Designing a minibinder for a DUF6314 domain-containing protein

Target, a DUF6314 domain-containing protein from Rhodobacterales, or possibly one domain of it: MRVLSDFTGRWALSRRIVPVTGAEARFEGVAEWTLGGAYEERGVLSVQGQPPMQAERRYRWDADLSVYFEDGRFFHKVPPLGGETGHWCDPDQYDVVYDFGTWPRWQVSWQVLGPRKNYEMISDYSRE

Starting binder, 88 residues: MRKISIQAYEYKGKDFLVVVDRTGDEEDVNVFEEEKELLELLAGIVVDTTFGPGKKDSEEYQVNENVGEKPPSKEDLKYIEEYEEENR

Co-folded model of the target and the binder:
Amino acid sequence: MRVLSDFTGRWALSRRIVPVTGAEARFEGVAEWTLGGAYEERGVLSVQGQPPMQAERRYRWDADLSVYFEDGRFFHKVPPLGGETGHWCDPDQYDVVYDFGTWPRWQVSWQVLGPRKNYEMISDYSRE
Amino acid sequence: MRKISIQAYEYKGKDFLVVVDRTGDEEDVNVFEEEKELLELLAGIVVDTTFGPGKKDSEEYQVNENVGEKPPSKEDLKYIEEYEEENR
């Protein structure tokens, strides 16, 4: 059963983004949770055959493992034992699965479906 | 303040996505050449991996997708032409 302090610190982050058709994208970088639950990831997004670009994302996690965007809107709740969660962000649906079975290595996957989005994103976290 | 512009263009029979990421006086430019439907997916992926889902125009970023609605600005045209010279 995960609690917020389990995530504190720095993590290596490797991500694959797999659209229904077309080129795969990859992200390689670092994720960090502060002690207070502020989340930031920074790294490089690469699309096959294209120059890489810098990418970053920020969220806020609280003690109940609820995740919020920087502007305070609710995103989703992380199940403490892992499993399925999700978020409706009109017109897109984000289905999220957390897998803590190999802790401290763990994975989260997103299935994203909307009028102009159809991809899976698999994020692998590990300690360095 | 960080501003990101994502704009899709058709130019000389090819489709491009121009991503300009500006913070203060610094800018990073990425040009992607792909089929139009894949560029639409890529634009969504860039937003989701850069800012997260549900982001809209704000002081922190600005997203414009104008595929086939207007010609490239002079600045974006220059970026497309530089891309083509580097990737001929």

The site spans strands and loops of the target. It offers nonpolar side chains (I17, L45, V47, M53), aromatic rings (Y94, W110, Y119), a loop of small residues around T21 and G22, and charges that include E56, R116 and K117. The binder meets it with its first helix, helped by strands and loops. All structures and binding outcomes here come from computation, not measurement. Each round changes the parent, meaning the best design so far.

Round 1. Which tag fits the prediction for D48→P: better, worse or tie? Result: Worse. In the parent's helix, D48 hydrogen-bonds to target Y94 and Y119 and forms a salt bridge with K117. The variant cannot be placed reliably on the target. Proline offers none of those polar interactions and tends to distort a helix, so either effect could be responsible.

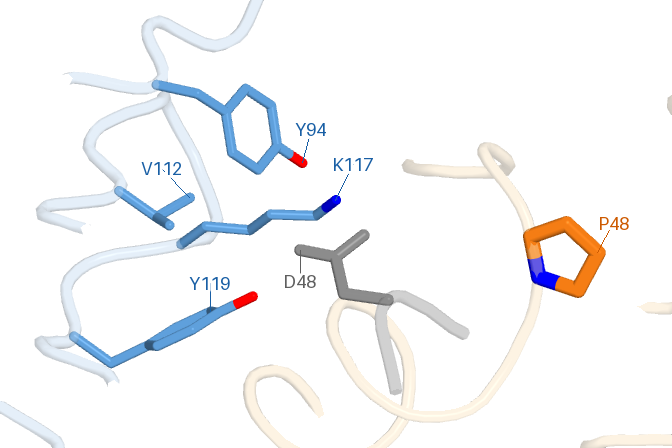
D48→P laid onto the parent's pose, with the old side chain in gray, the new one in orange, and target Y94, V112, K117 and Y119 in blue. Throughout, dashed lines are the polar contacts of just the one model drawn; a bond that most other predictions lack is treated as absent in the text.

Round 2. Is the D28→F variant predicted to bind less well than the parent? Result: No, comparable binding is predicted. On the binder's third strand, aspartate only grazes target Q54, and phenylalanine only grazes P52. Binder N30 gains a hydrogen bond to the backbone of target P51, without evident benefit. A tie leaves the parent in place.

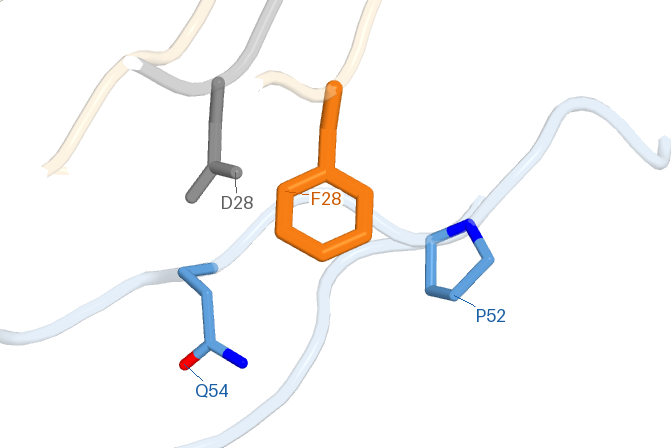
D28→F beside target P52 and Q54.

Round 3. If Q7→N + L38→A were made, would predicted binding suffer? Result: Yes, it would. Binder Q7, on the first strand, has no lasting contact with the target, while L38, on the helix, rests against target T21 and G22. The variant's pose is uncertain. Shortening L38 is the likelier cause, though this pair alone cannot separate the two changes.

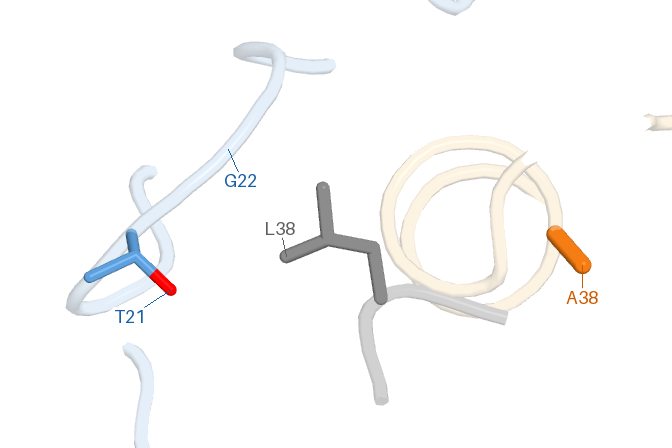
L38→A laid onto the parent's pose, beside target T21 and G22.

Round 4. Is the E60→R variant predicted to be a stronger binder than the parent, or a weaker one? Result: Neither; it is predicted to bind about equally. The binder's loop glutamate makes no steady contact. Arginine forms a salt bridge with target E56 and lies against R58, but this brings it near the positive charges of both R42 and R58. Attraction and repulsion may cancel. Binder L41 also picks up target P19, but the change is not kept.

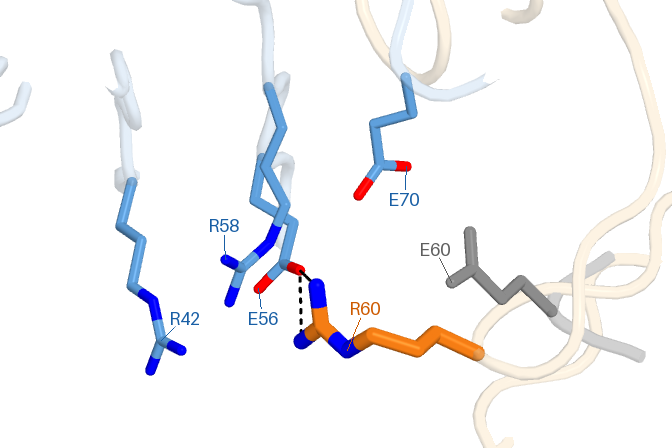
E60→R with the parent laid onto the new pose, near target R42, E56, R58 and E70.

Round 5. Is F51→K expected to undermine what the parent already does well? Result: Yes, it undermines predicted binding. F51, on the binder's helix, only brushes target E56 and R57, and the lysine variant has no dependable pose. Such light contacts do not explain the loss.

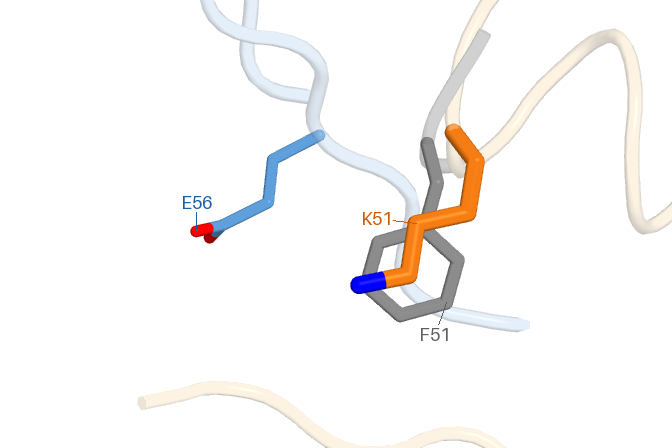
F51→K beside target E56.

Round 6. Should the D48→R prediction be tagged better, worse or tie? Result: Worse. The model cannot settle on a placement for this variant. Arginine puts a long, positive side chain where the binder's aspartate pairs with target K117 and bonds to Y94 and Y119. Together with the proline result, this suggests that the short, acidic side chain itself matters.

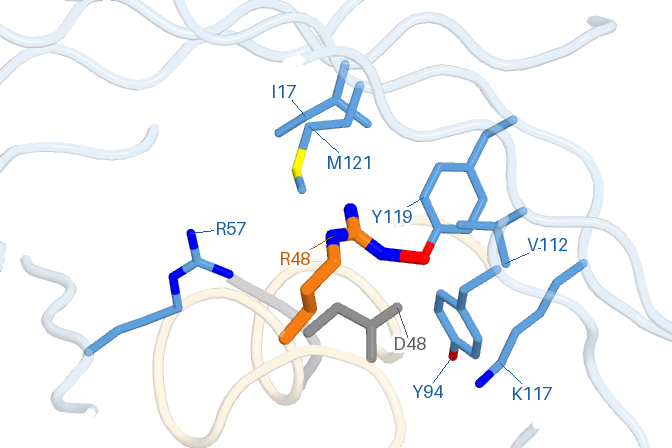
D48→R among target residues including R57, Y94, K117 and Y119.

Round 7. Is I45→V predicted to give weaker binding than the parent? Result: No, similar binding is expected. Both side chains sit against target I17 and Y119 from the binder's helix, and binder L41 adds a contact with target N118. Valine is smaller but still branched and nonpolar, which seems enough for this patch. The parent keeps I45.

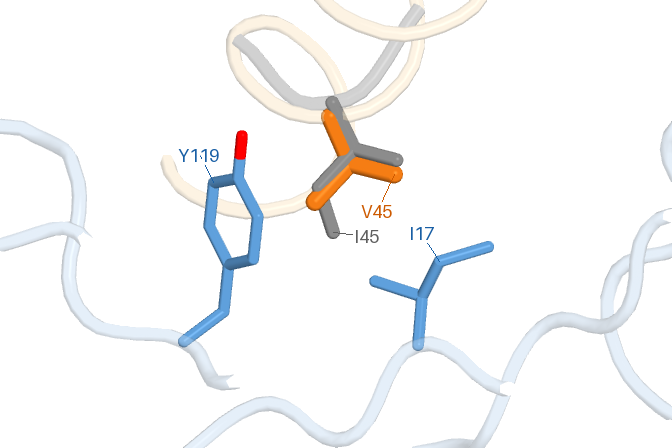
I45→V beside target I17 and Y119.

Round 8. Would modelled binding suffer with L38→A + T49→I? Result: Yes, it would suffer. In the parent's helix, L38 touches target T21 and G22, and T49 touches I17. The variant's placement is too uncertain to show new contacts. Isoleucine does not rescue a design carrying A38, but its own effect is unknown.

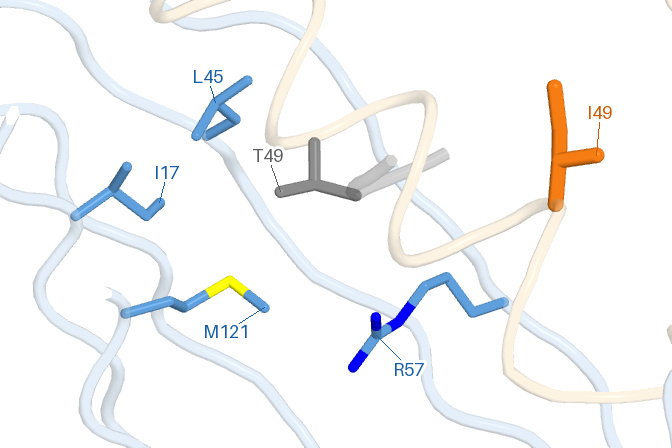
T49→I laid onto the parent's pose, near target I17, L45, R57 and M121.

Round 9. Which better describes the prediction for D28→N, a stronger binder or a weaker one? Result: Neither; predicted binding is equivalent. Like aspartate, asparagine merely skims target Q54. Acidic, neutral and aromatic residues all fare alike at this binder strand position, as might be expected at the rim of an interface. The parent stays.

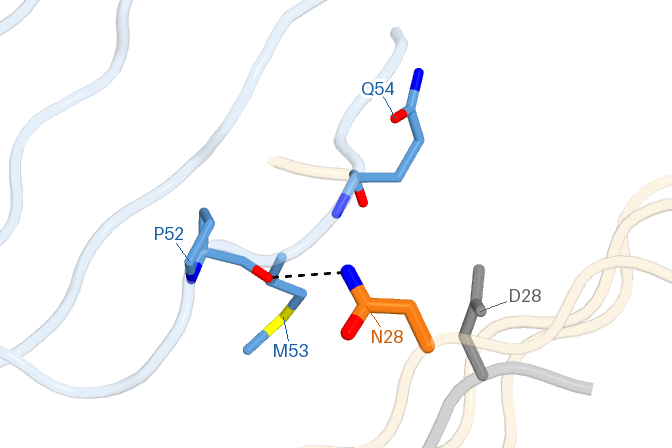
D28→N beside target P52, M53 and Q54.

Round 10. Does L38→A alone undermine the parent's predicted binding? Result: Yes, it does. No trustworthy pose emerges once the binder's leucine, which meets target T21 and G22, is cut back to a methyl group. Alanine presumably offers that loop too little. This change could by itself account for the losses in rounds 3 and 8.

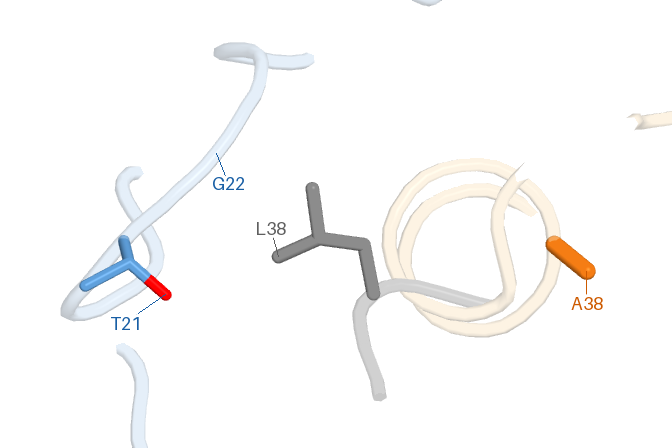
L38→A overlaid on the parent's pose, with target T21 and G22.

Round 11. Better, worse or tie: how is L41→N predicted to fare? Result: Better. Leucine on the binder's helix leans on target K117, whereas asparagine hydrogen-bonds to the backbone of N118. A small amide plausibly suits the exposed backbone here better than a hydrocarbon does. Binder E40 also gains contact with target R116, and binder N30 bonds to the backbone of target P51. This variant becomes the parent.

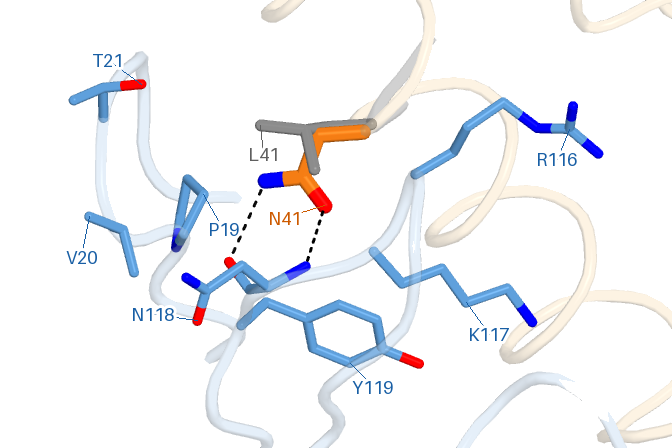
L41→N among target residues including P19, T21, R116, K117 and N118.

Round 12. Is R2→N + V19→L expected to bind more poorly than the parent? Result: Yes, far weaker binding is predicted. In the parent, loop residue R2 forms a salt bridge with target E56 and a hydrogen bond to the backbone of Q54, while binder V19, on the second strand, scarcely reaches target M53. The variant lacks a reliable pose. Losing the charge pair or crowding the strand could be responsible, and neither change is tested alone.

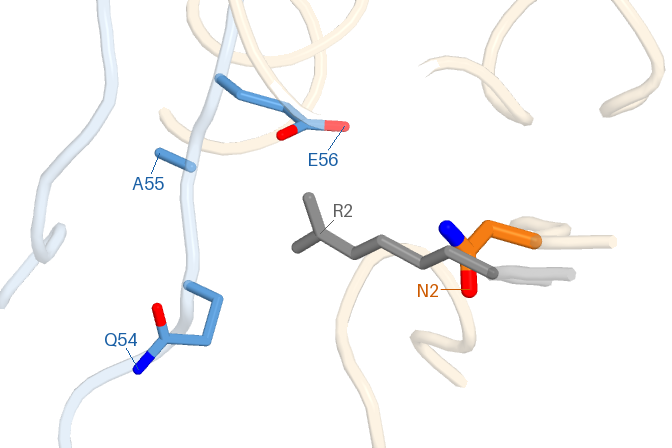
R2→N laid onto the parent's pose, beside target Q54, A55 and E56.

Round 13. If F51→K were made in the current parent, would predicted binding suffer? Result: Yes, as it does in the starting design. The binder's phenylalanine lightly touches target E56 and R57; lysine just reaches E56, with no salt bridge. Again the contacts leave the loss unexplained. A nonpolar residue here may help support the binder's own fold.

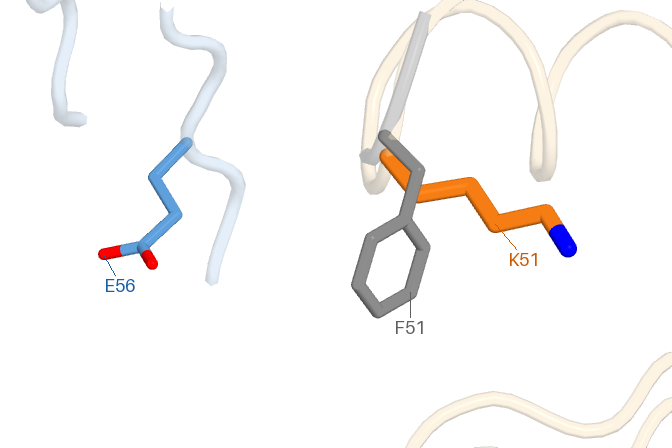
F51→K next to target E56.

Round 14. Is N41→Y modelled as a stronger binder than the parent, or a weaker one? Result: A far weaker one. The change removes the binder amide that bonds to the backbone of target N118, and the variant cannot be positioned with confidence. Tyrosine can form hydrogen bonds, but its ring is probably too bulky to take asparagine's place.

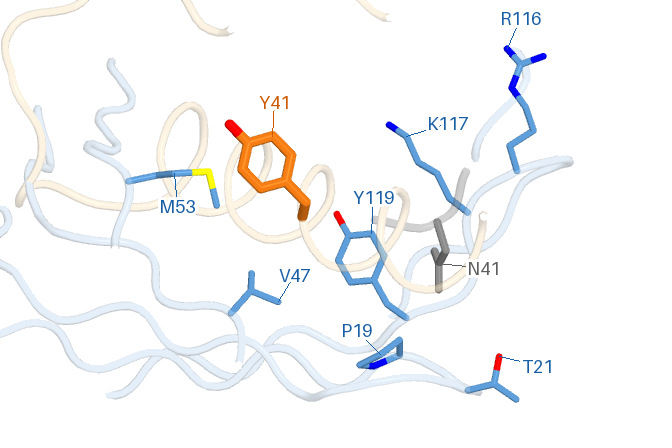
N41→Y laid onto the parent's pose, near target P19, T21, R116, K117 and Y119.

Round 15. Does N41→H undermine what the parent is predicted to do well? Result: Yes, severely. Histidine is polar and smaller than tyrosine, yet it too gives no convincing pose. The bond to target N118 seems to need asparagine's particular reach and geometry, and both rings may crowd this part of the site.

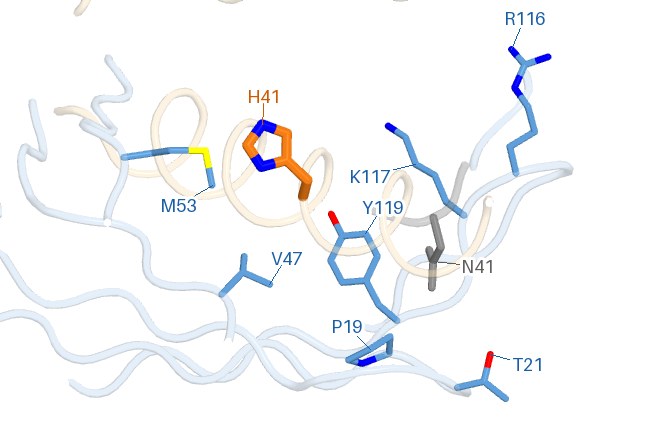
N41→H laid onto the parent's pose, near target P19, T21, R116, K117 and Y119.

Round 16. Which tag does the prediction give L42→V: better, worse or tie? Result: Tie. Either side chain on the binder's helix meets target V47. Binder R2 and N41 gain packing against target E56 and P19 respectively, while binder N30 loses its bond to the backbone of target P51. As at position 45, a smaller nonpolar residue appears adequate. The parent keeps L42.

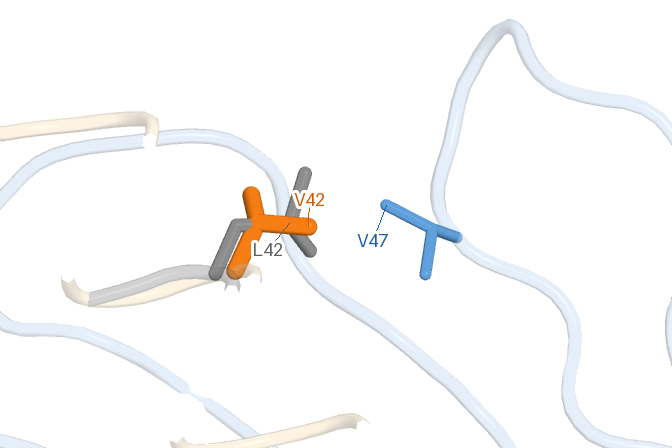
L42→V beside target V47.

Round 17. Is the L38→S variant expected to bind less well than the parent? Result: No; better binding is expected. Serine keeps leucine's contact with target T21 and hydrogen-bonds to the backbone of G22, which alanine's side chain cannot do. That may explain why the two small residues differ. Binder E37 now touches target T21, and binder N41 meets target P19 and bonds to the T21 backbone, although binder V31 loses its backbone bond to target Q50. This variant, carrying S38 and N41, becomes the parent.

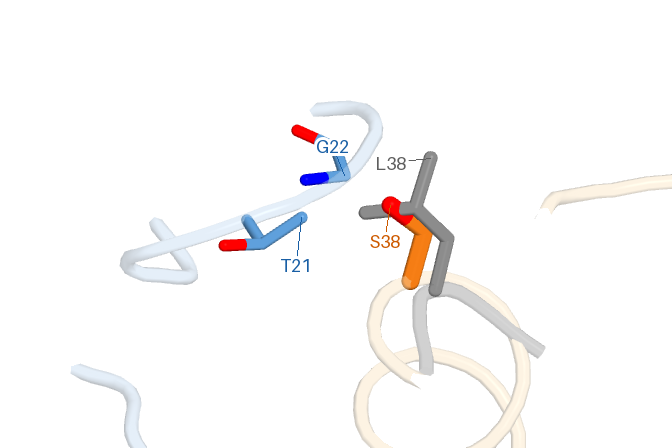
L38→S beside target T21 and G22.

Round 18. If N30→R were made, would computed binding suffer? Result: No, it would hold steady. On the binder's third strand, asparagine lies against target M53. Arginine keeps that contact, adds Q50 and P51, and bonds to the backbones of P51 and P52. Binder R2 gains packing with target Q54 and binder T50 a backbone bond with target E56, while binder F32 loses contact with M53. The added contacts bring no net predicted gain, so N30 stays.

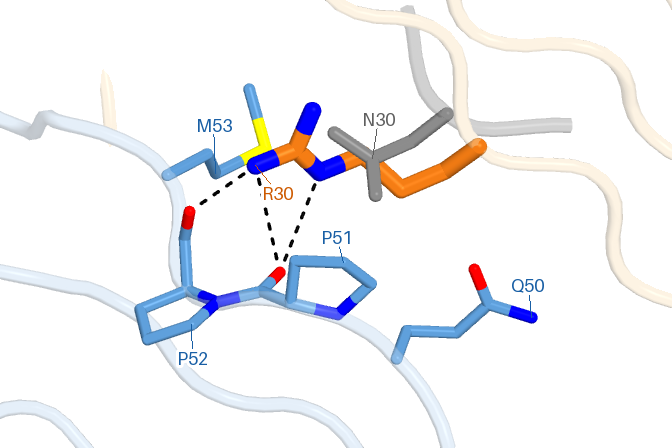
N30→R beside target Q50, P51, P52 and M53.

Round 19. Is S38→E + F51→I predicted to give a stronger binder than the parent, or a weaker one? Result: A far stronger one, and both helix changes are kept. Glutamate rests on target G22, giving up serine's hydrogen bond and its contact with T21. Isoleucine, like phenylalanine, hardly touches target E56 and R57. Binder N30 and the V31 backbone gain hydrogen bonds to target Q50, and binder N41 forms a backbone-to-backbone bond with target R116, while the contacts that E37 and N41 acquire in round 17 disappear. The binder may be seated a little differently, but the local contacts do not explain so large a gain, and neither change can be credited alone.

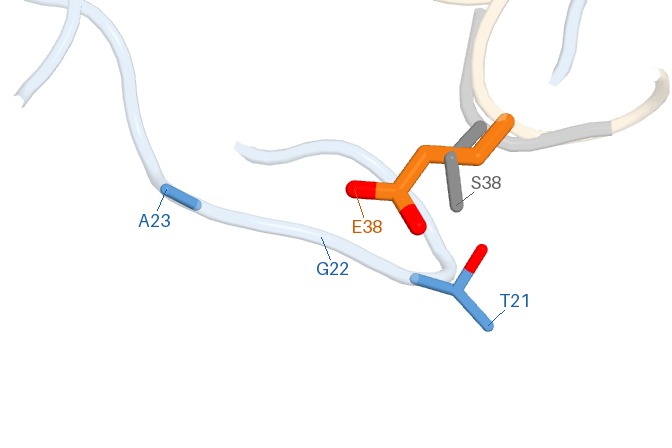
S38→E beside target T21, G22 and A23.

The best design overall is that of round 19. It differs from the start by L38→E + L41→N + F51→I, has a confidently modelled interface, and is predicted to bind far better than the start.

Its sequence: MRKISIQAYEYKGKDFLVVVDRTGDEEDVNVFEEEKEELENLAGIVVDTTIGPGKKDSEEYQVNENVGEKPPSKEDLKYIEEYEEENR

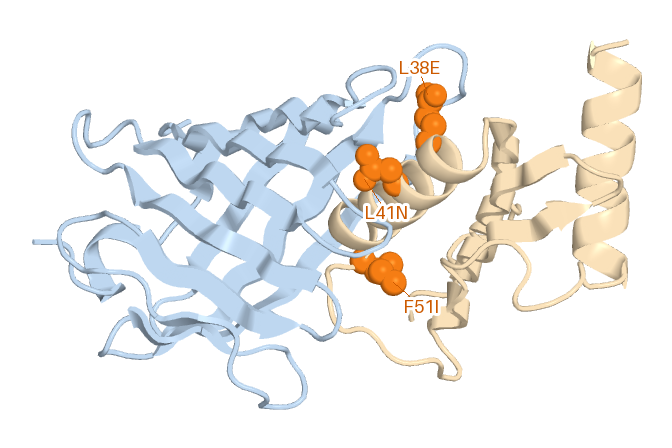
The whole final complex, with the target in pale blue, the binder in pale orange, and the side chains that differ from the start as orange spheres.

What does this target want from a binder? The predictions favor a helix that combines well-placed polar groups with nonpolar packing. They favor aspartate at binder position 48, facing target Y94, Y119 and K117, and asparagine at 41, bonding to the backbone of target N118. Binder F32, L42, I45 and V46 cover target I17, P19, V47, M53 and Y119, with valine tolerated at either 42 or 45. Around this core, binder R2, K55 and E65 pair with target E56, E70 and K117 respectively, though none is tested alone.

At binder position 38, serine improves on leucine in the predictions, and the best design pairs glutamate there with a nonpolar isoleucine at 51. The changes tried at 28, 30 and 60 make little difference. The predictions disfavor proline or arginine at 48, tyrosine or histidine at 41, alanine at 38, lysine at 51, and the combination R2→N + V19→L.